Interviewer: The target is a beta-lactamase from Armatimonas, possibly one domain of it: MSELFDKNFPGEGGGAVTVVGSHIARFGVGLDQRVVPCSTFKIVLAHLALEAKLVKGPDELWKFTGKKSGRKEWDRDLSLRTALETSAEWYFQQVARKLGAERLRAGVKKIGYGSGWSGKDPALAWHDGTITISPVEHVLLMQRLSAGTWPFPLELQNTVKKCLAYSVDSNVTLWGKTGSSGKGKDGRSLGWYVGAFSRQGETTAFAILRHAPGAIGPQVRERLVQRLTTPY

The starting binder is a nanobody: QVQLVESGGGMVQPGGSLRLSCAASGFNVFIRDLSWVRRAPGKGPEWVSTIFPFRRSASYADSVKGRFTISRDNAKNTLYLQMNSLKPEDTALYYCATPEYDDDGEQMHWGQGTQVTVSS

Backbone model:
Amino acid sequence: MSELFDKNFPGEGGGAVTVVGSHIARFGVGLDQRVVPCSTFKIVLAHLALEAKLVKGPDELWKFTGKKSGRKEWDRDLSLRTALETSAEWYFQQVARKLGAERLRAGVKKIGYGSGWSGKDPALAWHDGTITISPVEHVLLMQRLSAGTWPFPLELQNTVKKCLAYSVDSNVTLWGKTGSSGKGKDGRSLGWYVGAFSRQGETTAFAILRHAPGAIGPQVRERLVQRLTTPY
Amino acid sequence: QVQLVESGGGMVQPGGSLRLSCAASGFNVFIRDLSWVRRAPGKGPEWVSTIFPFRRSASYADSVKGRFTISRDNAKNTLYLQMNSLKPEDTALYYCATPEYDDDGEQMHWGQGTQVTVSS
């Protein structure tokens, strides 16, 4: 475990928290500071969408009818699975609108998600600073999701994890969600990657955050995956 | 450093098939978006297809759906484009492309391209 993570991972301005069983390990900086979850919040939205039966299952298509974003992976009909894979904004804004503020706030509360949600517009919740979470809080939620102990049916939790899951190689499985912010006034941005991986029969929950110039979720994910695999 | 080298282009008659390859080095092909983009003579770039990280799922331009298939071979670190039922309008220089992530963020990296010519 310590060989995968150290004080320099995932780069300047970053840190990671991991959980294996009851053991929590901390690496780097920023681990107790609440920040916006960015698109990592889509894990919550996916659970709430399935619970509320907004979709029949993870592969039901919703028709794209909105304004083109210019991102071809978003500007098409999407299912919950493909929206999670591409982190499609319009899909999750539609989930949030269909849930409404009351169900979103109640769902966040029953999960015990970070600060709770104090906002008014559910479609802005993961953008506008009205919900925040620290890496330490986030990893504990990922451990609970990995164990199937979120306050949802186990099959629902497994459906969401399958949408996020990857086989990294024959010995390593991984599920997770990236999150990215835009560039702030100080030139820094946020790059999140949260989830769990299994290697040699051991499951590690993780929350990884970089807060620095150029930080972005896919960068953080790539750095983890490189540590989990041999580069070519 | 990231390198992408395309091959497999050539001349083919309408209705024919070609398989393009993109050999990658400096990164693992399964951890990034990988795309094919084409440029016909005198025209700007046209996106053809993207395969997403870790996944079998892919997205295609409407003009190639049902005829082209993007894939990758992780063991050979290579991206492919299988092109069937080729038409003269598929004539173009075909590039593969991928984002590169560094401390300054995301930068796009391109290969040199391989020429596909579809004519009688």

How does it sit?

Designer: All structures and binding effects here are computed, not measured. Numbering runs sequentially along each chain, not by an antibody scheme. In the binder's CDR1 loop, Phe30 and Ile31 lie against target Val168 and Val225, while Arg32 forms a salt bridge with target Glu222. In CDR2, Phe54 rests on target Tyr166 and Arg221, and Arg55 pairs with target Glu85. In CDR3, Tyr101 covers target Pro218 and Gln219, and Asp103 pairs with target Arg210 and Arg223.

Interviewer: What happens with Ser59 to Arg and Asp104 to Ser in the binder?

Designer: Ser59 has no lasting contact, and Asp104 only grazes target Gly214. The variant ranks worse, so the starting design remains the parent sequence, the best so far. No reliable pose emerges, and those sparse contacts don't explain why.

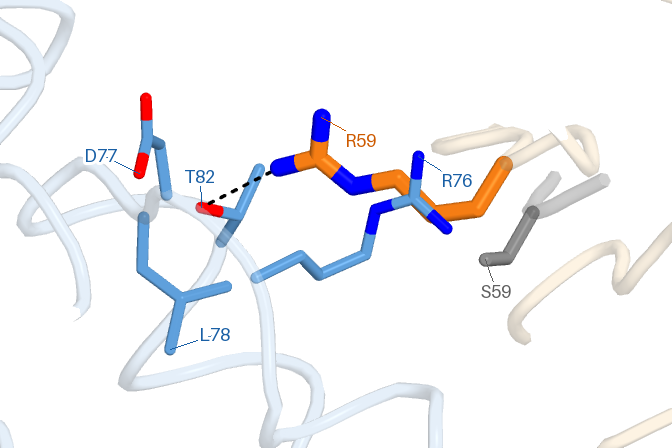
Ser59 to Arg near target Arg76 and Asp77, with the old side chain gray, the new one orange and target residues blue. The close-ups each come from a single predicted structure, whose polar contacts are dashed; the discussion ignores those that don't recur across predictions.

Interviewer: And Asn28 to Lys with Phe52 to Val?

Designer: Asn28 lies against target Tyr232, and Phe52 against target Glu73. This variant ranks higher and becomes the parent sequence. Lys28 finds no steady partner and Val52 just brushes target Thr86, so the contacts offer no clear explanation, and neither change can be credited alone.

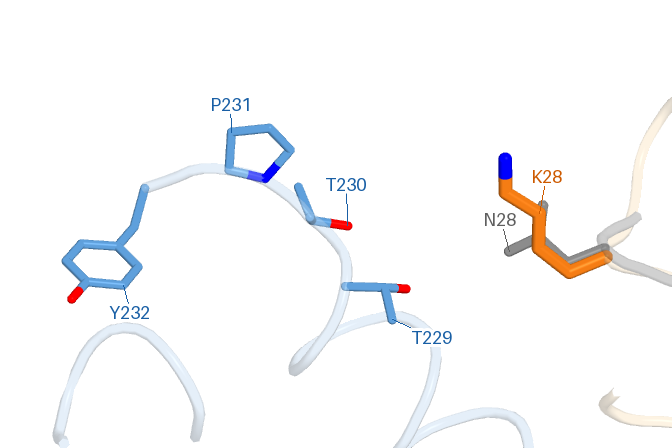
Asn28 to Lys, with target Thr229 and Tyr232.

Interviewer: What about Phe54 to Leu?

Designer: The ring sits on target Tyr166 and Arg221. The variant ranks about the same, and the parent sequence keeps Phe54. Leucine touches target Glu85 and Tyr166, while binder Arg32 loses its packing against target Glu222. A smaller hydrophobic side chain seems tolerable here.

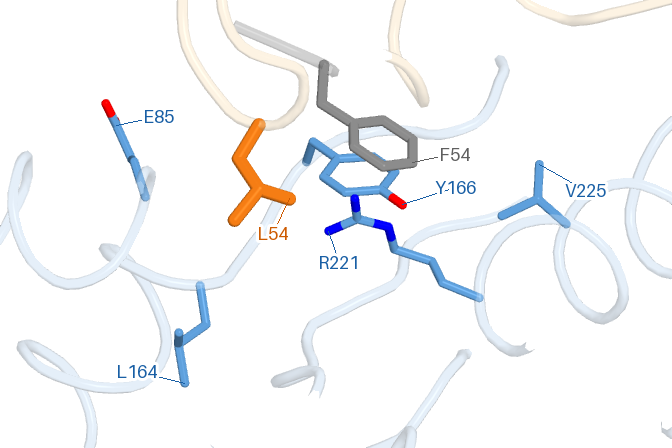
Phe54 to Leu among target Glu85, Tyr166 and Arg221.

Interviewer: Suppose Phe54 to Leu comes with Arg32 to Tyr?

Designer: Besides the ring on target Tyr166 and Arg221, that replaces the arginine that packs and pairs with target Glu222. The result ranks far lower, with no dependable placement. Since Leu54 alone is tolerated, the likely cause is position 32, where tyrosine cannot supply a positive charge.

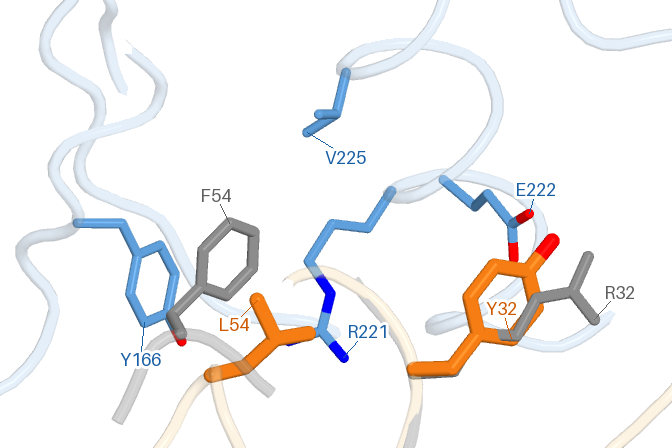
Phe54 to Leu and Arg32 to Tyr, overlaid on the parent's pose near target Tyr166 and Glu222.

Interviewer: How do Ser57 to Thr and Asp102 to Thr fare?

Designer: Ser57 hydrogen-bonds to target Glu85, and Asp102 has a backbone hydrogen bond to target Gln219. The variant ranks better, and both changes are carried forward. Both bonds persist. Threonine's branched side chain may steady the loops, though the contacts themselves show no reason for the gain.

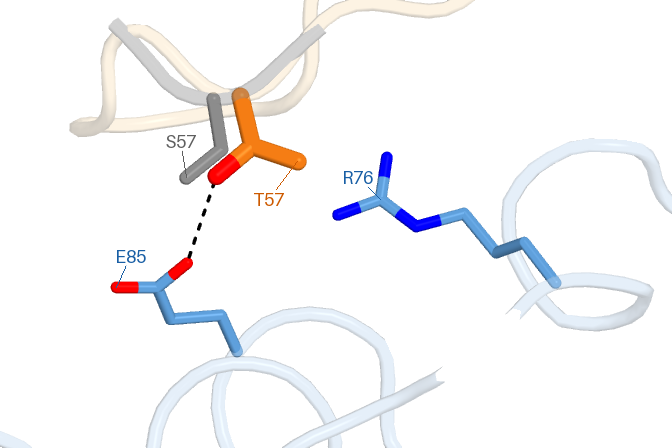
Ser57 to Thr beside target Arg76 and Glu85.

Interviewer: What of Phe54 to Ile with Thr57 to Gln?

Designer: Phe54 leans on target Tyr166 and Arg221, and Thr57 bonds to target Glu85. This pair ranks far worse and is dropped. The binder cannot be placed with confidence. Isoleucine may fit poorly where leucine fits, or glutamine may be too long to keep the hydrogen bond.

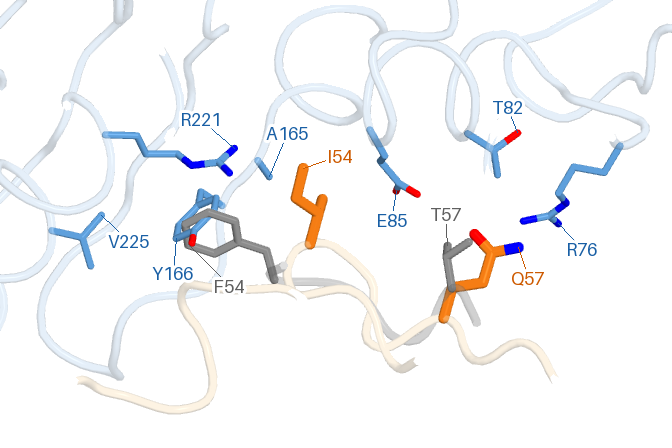
Phe54 to Ile and Thr57 to Gln, with target Glu85, Tyr166 and Arg221.

Interviewer: And Phe30 to Val, Phe54 to Leu and Asp103 to Thr?

Designer: Phe30 covers target Val168 and Val225, Phe54 meets target Tyr166 and Arg221, and Asp103 bridges target Arg210 and Arg223. The variant ranks far lower, and its pose is uncertain. Reduced hydrophobic cover and the missing negative charge are both plausible causes.

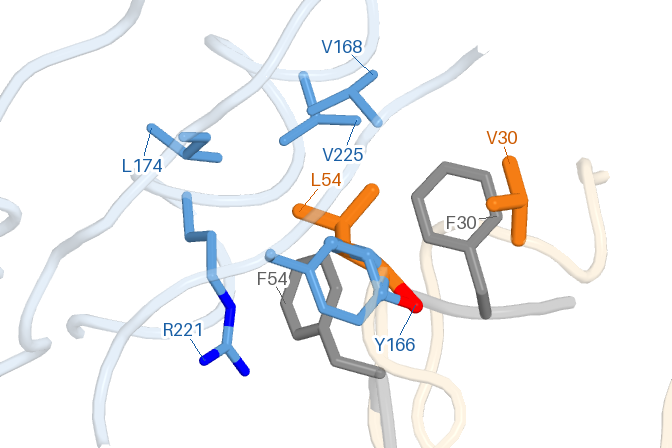
Phe54 to Leu and Phe30 to Val near target Tyr166, Val168 and Val225.

Interviewer: What about Arg32 to Tyr, Phe54 to Leu and Arg55 to Gly?

Designer: Arg32 pairs with target Glu222, and Phe54 rests on target Tyr166 and Arg221. Arg55 pairs with target Glu85, touches Tyr166 and hydrogen-bonds to the target backbone at Cys163 and Ala165. The combination ranks far worse, without a trustworthy pose. The first two changes already fare badly together, so this says little about glycine.

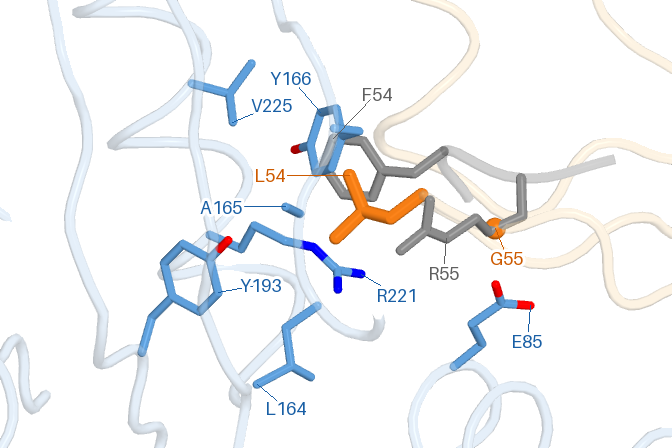
Arg55 to Gly and Phe54 to Leu, with target Glu85, Ala165 and Tyr166.

Interviewer: In CDR3, what do Tyr101 to Asp and Asp103 to Tyr do?

Designer: Tyr101 lies across target Ile216, Pro218 and Gln219, with a backbone bond to the last, and Asp103 pairs with target Arg210 and Arg223. Swapping them ranks far lower. No clear pose results, probably because the swap puts a charge on a largely nonpolar patch and a neutral ring by the arginines.

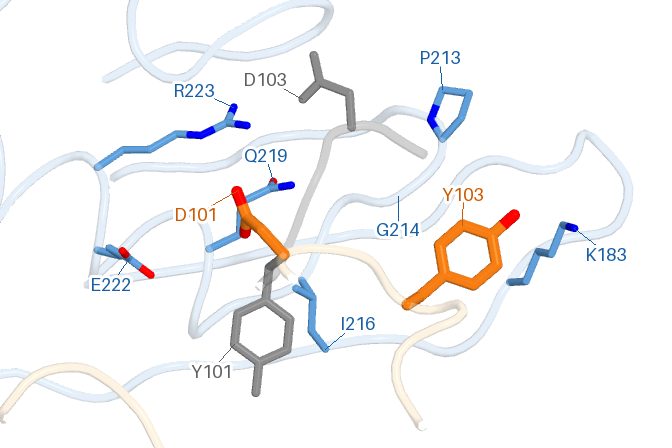
Asp103 to Tyr and Tyr101 to Asp, overlaid on the parent's pose near target Ile216, Gln219 and Arg223.

Interviewer: How about Arg32 to Asn with Ser59 to Glu?

Designer: Arg32 holds target Glu222, and in this parent sequence Ser59 touches target Lys72. The variant ranks far worse and has no settled position. Asparagine is short and neutral, so losing the salt bridge is a likely cause, although Glu59 may contribute.

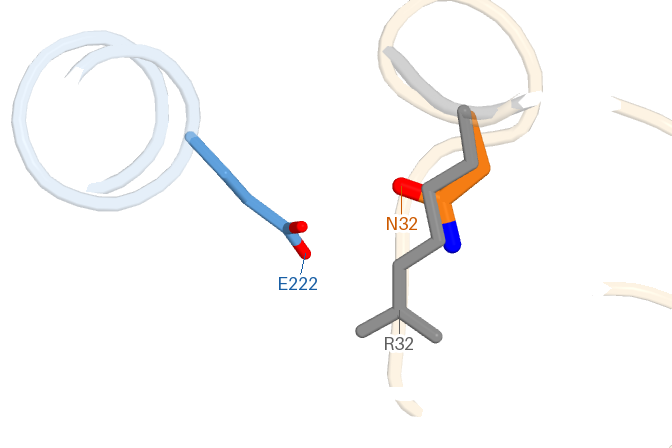
Arg32 to Asn, overlaid on the parent's pose beside target Glu222.

Interviewer: And Arg32 to Phe, alongside Phe54 to Leu and Arg55 to Gly?

Designer: On the target, Arg32 engages Glu222, Phe54 meets Tyr166 and Arg221, and Arg55 reaches Glu85, Tyr166 and the nearby backbone. This also ranks far lower, leaving the parent sequence unchanged. The pose is again unreliable, suggesting that phenylalanine replaces Arg32 no better than tyrosine does.

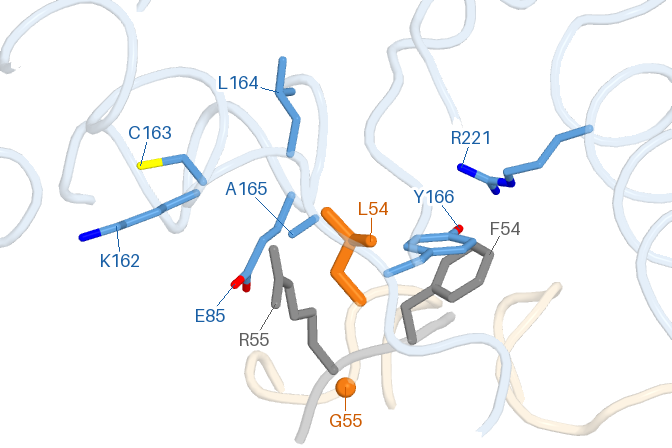
Arg55 to Gly and Phe54 to Leu near target Glu85, Tyr166 and Arg221.

Interviewer: What does Arg55 to Gly do alone?

Designer: It removes the arginine that pairs with target Glu85, touches Tyr166 and bonds to the backbone of Cys163 and Ala165. The variant ranks higher and becomes the parent sequence. Gly55 has no stable contact, binder Thr57 gains packing on target Thr86, and binder Tyr101 loses its packing on target Gln219. Perhaps glycine lets CDR2 settle more comfortably. A salt bridge in a model need not be a net benefit.

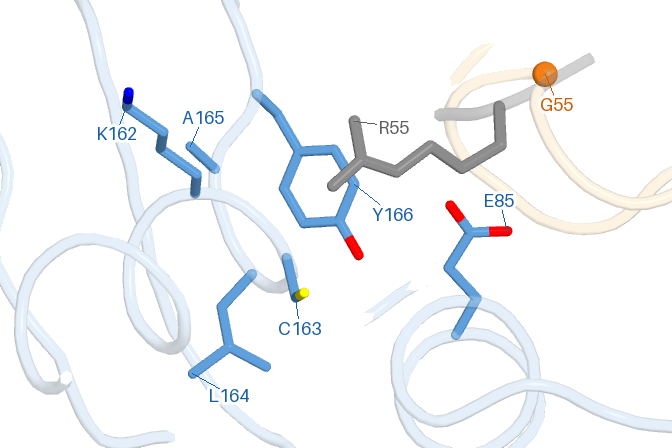
Arg55 to Gly, with target Glu85, Cys163, Ala165 and Tyr166.

Interviewer: What follows from Arg32 to Ser and Ala58 to Leu?

Designer: Arg32 packs and pairs with target Glu222, while Ala58 makes a backbone hydrogen bond to target Arg76. Together the changes rank far worse. Leu58 keeps that bond, but Ser32 scarcely reaches Glu222, and binder Tyr101 trades its backbone bond to target Gln219 for packing. The lost salt bridge is the likeliest explanation.

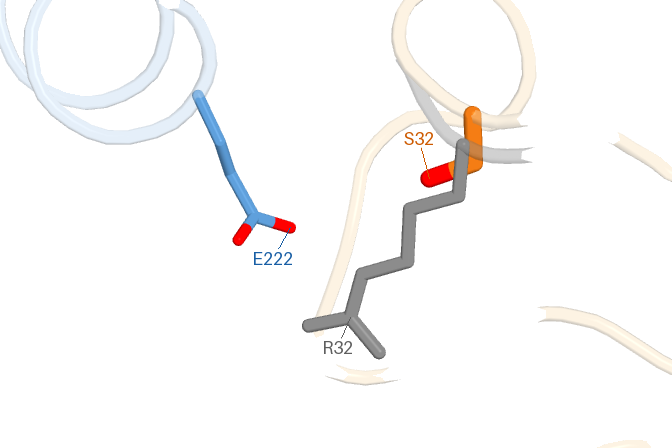
Arg32 to Ser beside target Glu222.

Interviewer: And Asp103 to Gln?

Designer: The aspartate bridges target Arg210 and Arg223. Glutamine ranks lower, so Asp103 stays. Gln103 only skims target Pro213 and Gly214, although binder Tyr101 regains packing on target Gln219. This isolated change suggests that a neutral amide cannot stand in for the negative charge.

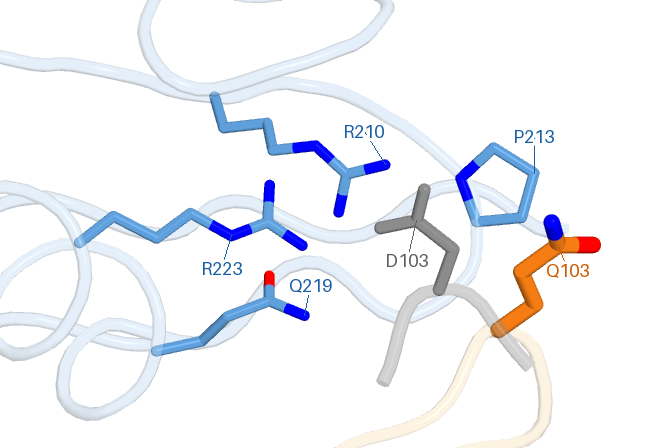
Asp103 to Gln, with target Arg210, Pro213 and Arg223.

Interviewer: What about Phe30 to Met, Ile31 to Glu and Thr57 to Glu?

Designer: Phe30 covers target Val168 and Val225, and Ile31 touches target Arg221, Glu222 and Val225. Thr57 bonds to target Glu85 and rests on Thr86. The variant ranks far lower, with no convincing pose. The new glutamates may be repelled by target Glu222 and Glu85, but the three effects can't be separated.

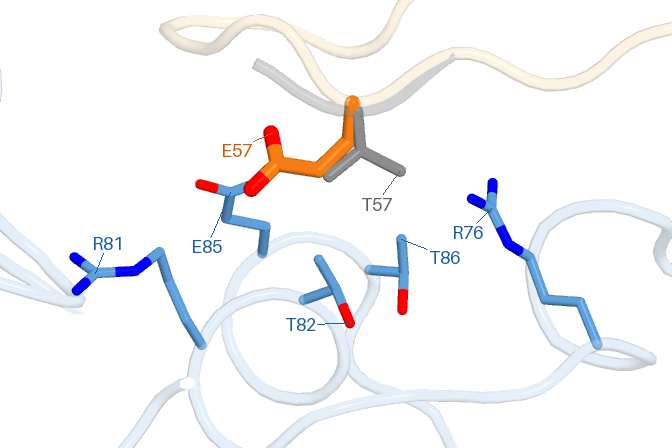
Thr57 to Glu, overlaid on the parent's pose near target Glu85 and Thr86.

Interviewer: How do Pro53 to Glu, Arg56 to Lys and Ala58 to Thr fare?

Designer: Pro53 rests on target Arg221. Arg56 pairs with target Glu85 and contacts Tyr166 and the Ala165 backbone, but sits near the target's similarly charged Arg81. Ala58 has its backbone bond to target Arg76. The variant ranks better, and all three changes are kept.

Glu53 now forms a salt bridge with target Arg221, Lys56 makes a backbone bond to target Glu85, and Thr58 preserves the bond to Arg76. Binder Val52 gains packing on target Glu85, and binder Phe54 on target Val168 and Val225. The new charge pair, reduced repulsion and closer packing could each help.

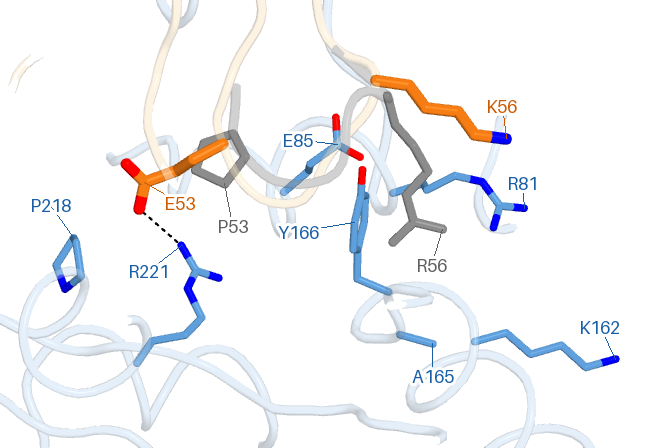
Arg56 to Lys and Pro53 to Glu among target Arg81, Glu85 and Arg221.

Interviewer: Which design is best overall?

Designer: That variant, which ranks far higher than the start and has a confidently predicted interface: QVQLVESGGGMVQPGGSLRLSCAASGFKVFIRDLSWVRRAPGKGPEWVSTIVEFGKTTSYADSVKGRFTISRDNAKNTLYLQMNSLKPEDTALYYCATPEYTDDGEQMHWGQGTQVTVSS

It carries Lys28, Val52, Glu53, Gly55, Lys56, Thr57, Thr58 and Thr102.

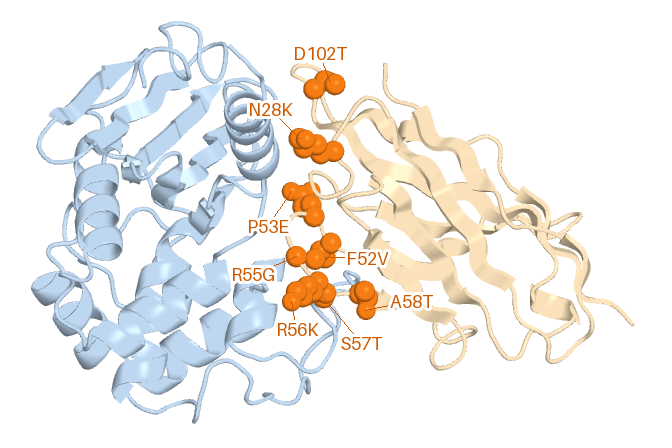
The whole final complex, with the target pale blue, the binder pale orange and side chains that differ from the start as orange spheres.

Interviewer: So what does this target want from a binder?

Designer: The predictions favor matched charges: binder Arg32 against target Glu222, and binder Asp103 against target Arg210 and Arg223. Every variant replacing either ranks lower, though only Asp103 is changed alone. Binder Glu53 facing target Arg221 fits the same pattern, but arrives with other changes.

They also favor hydrophobic side chains at binder positions 30, 31 and 54, over the target patch of Tyr166, Val168 and Val225, with leucine tolerated at 54 on its own. Binder Tyr101 covers target Ile216 and Pro218. A small hydroxyl side chain at binder position 57 suits target Glu85, glycine is preferred to arginine at 55, and backbone bonds from 58 and 102 survive changes of side chain.

For predicted binding, avoid neutralizing binder positions 32 and 103, and be wary of acids at 31 and 101 or long side chains at 57, which appear only in combinations that rank far worse.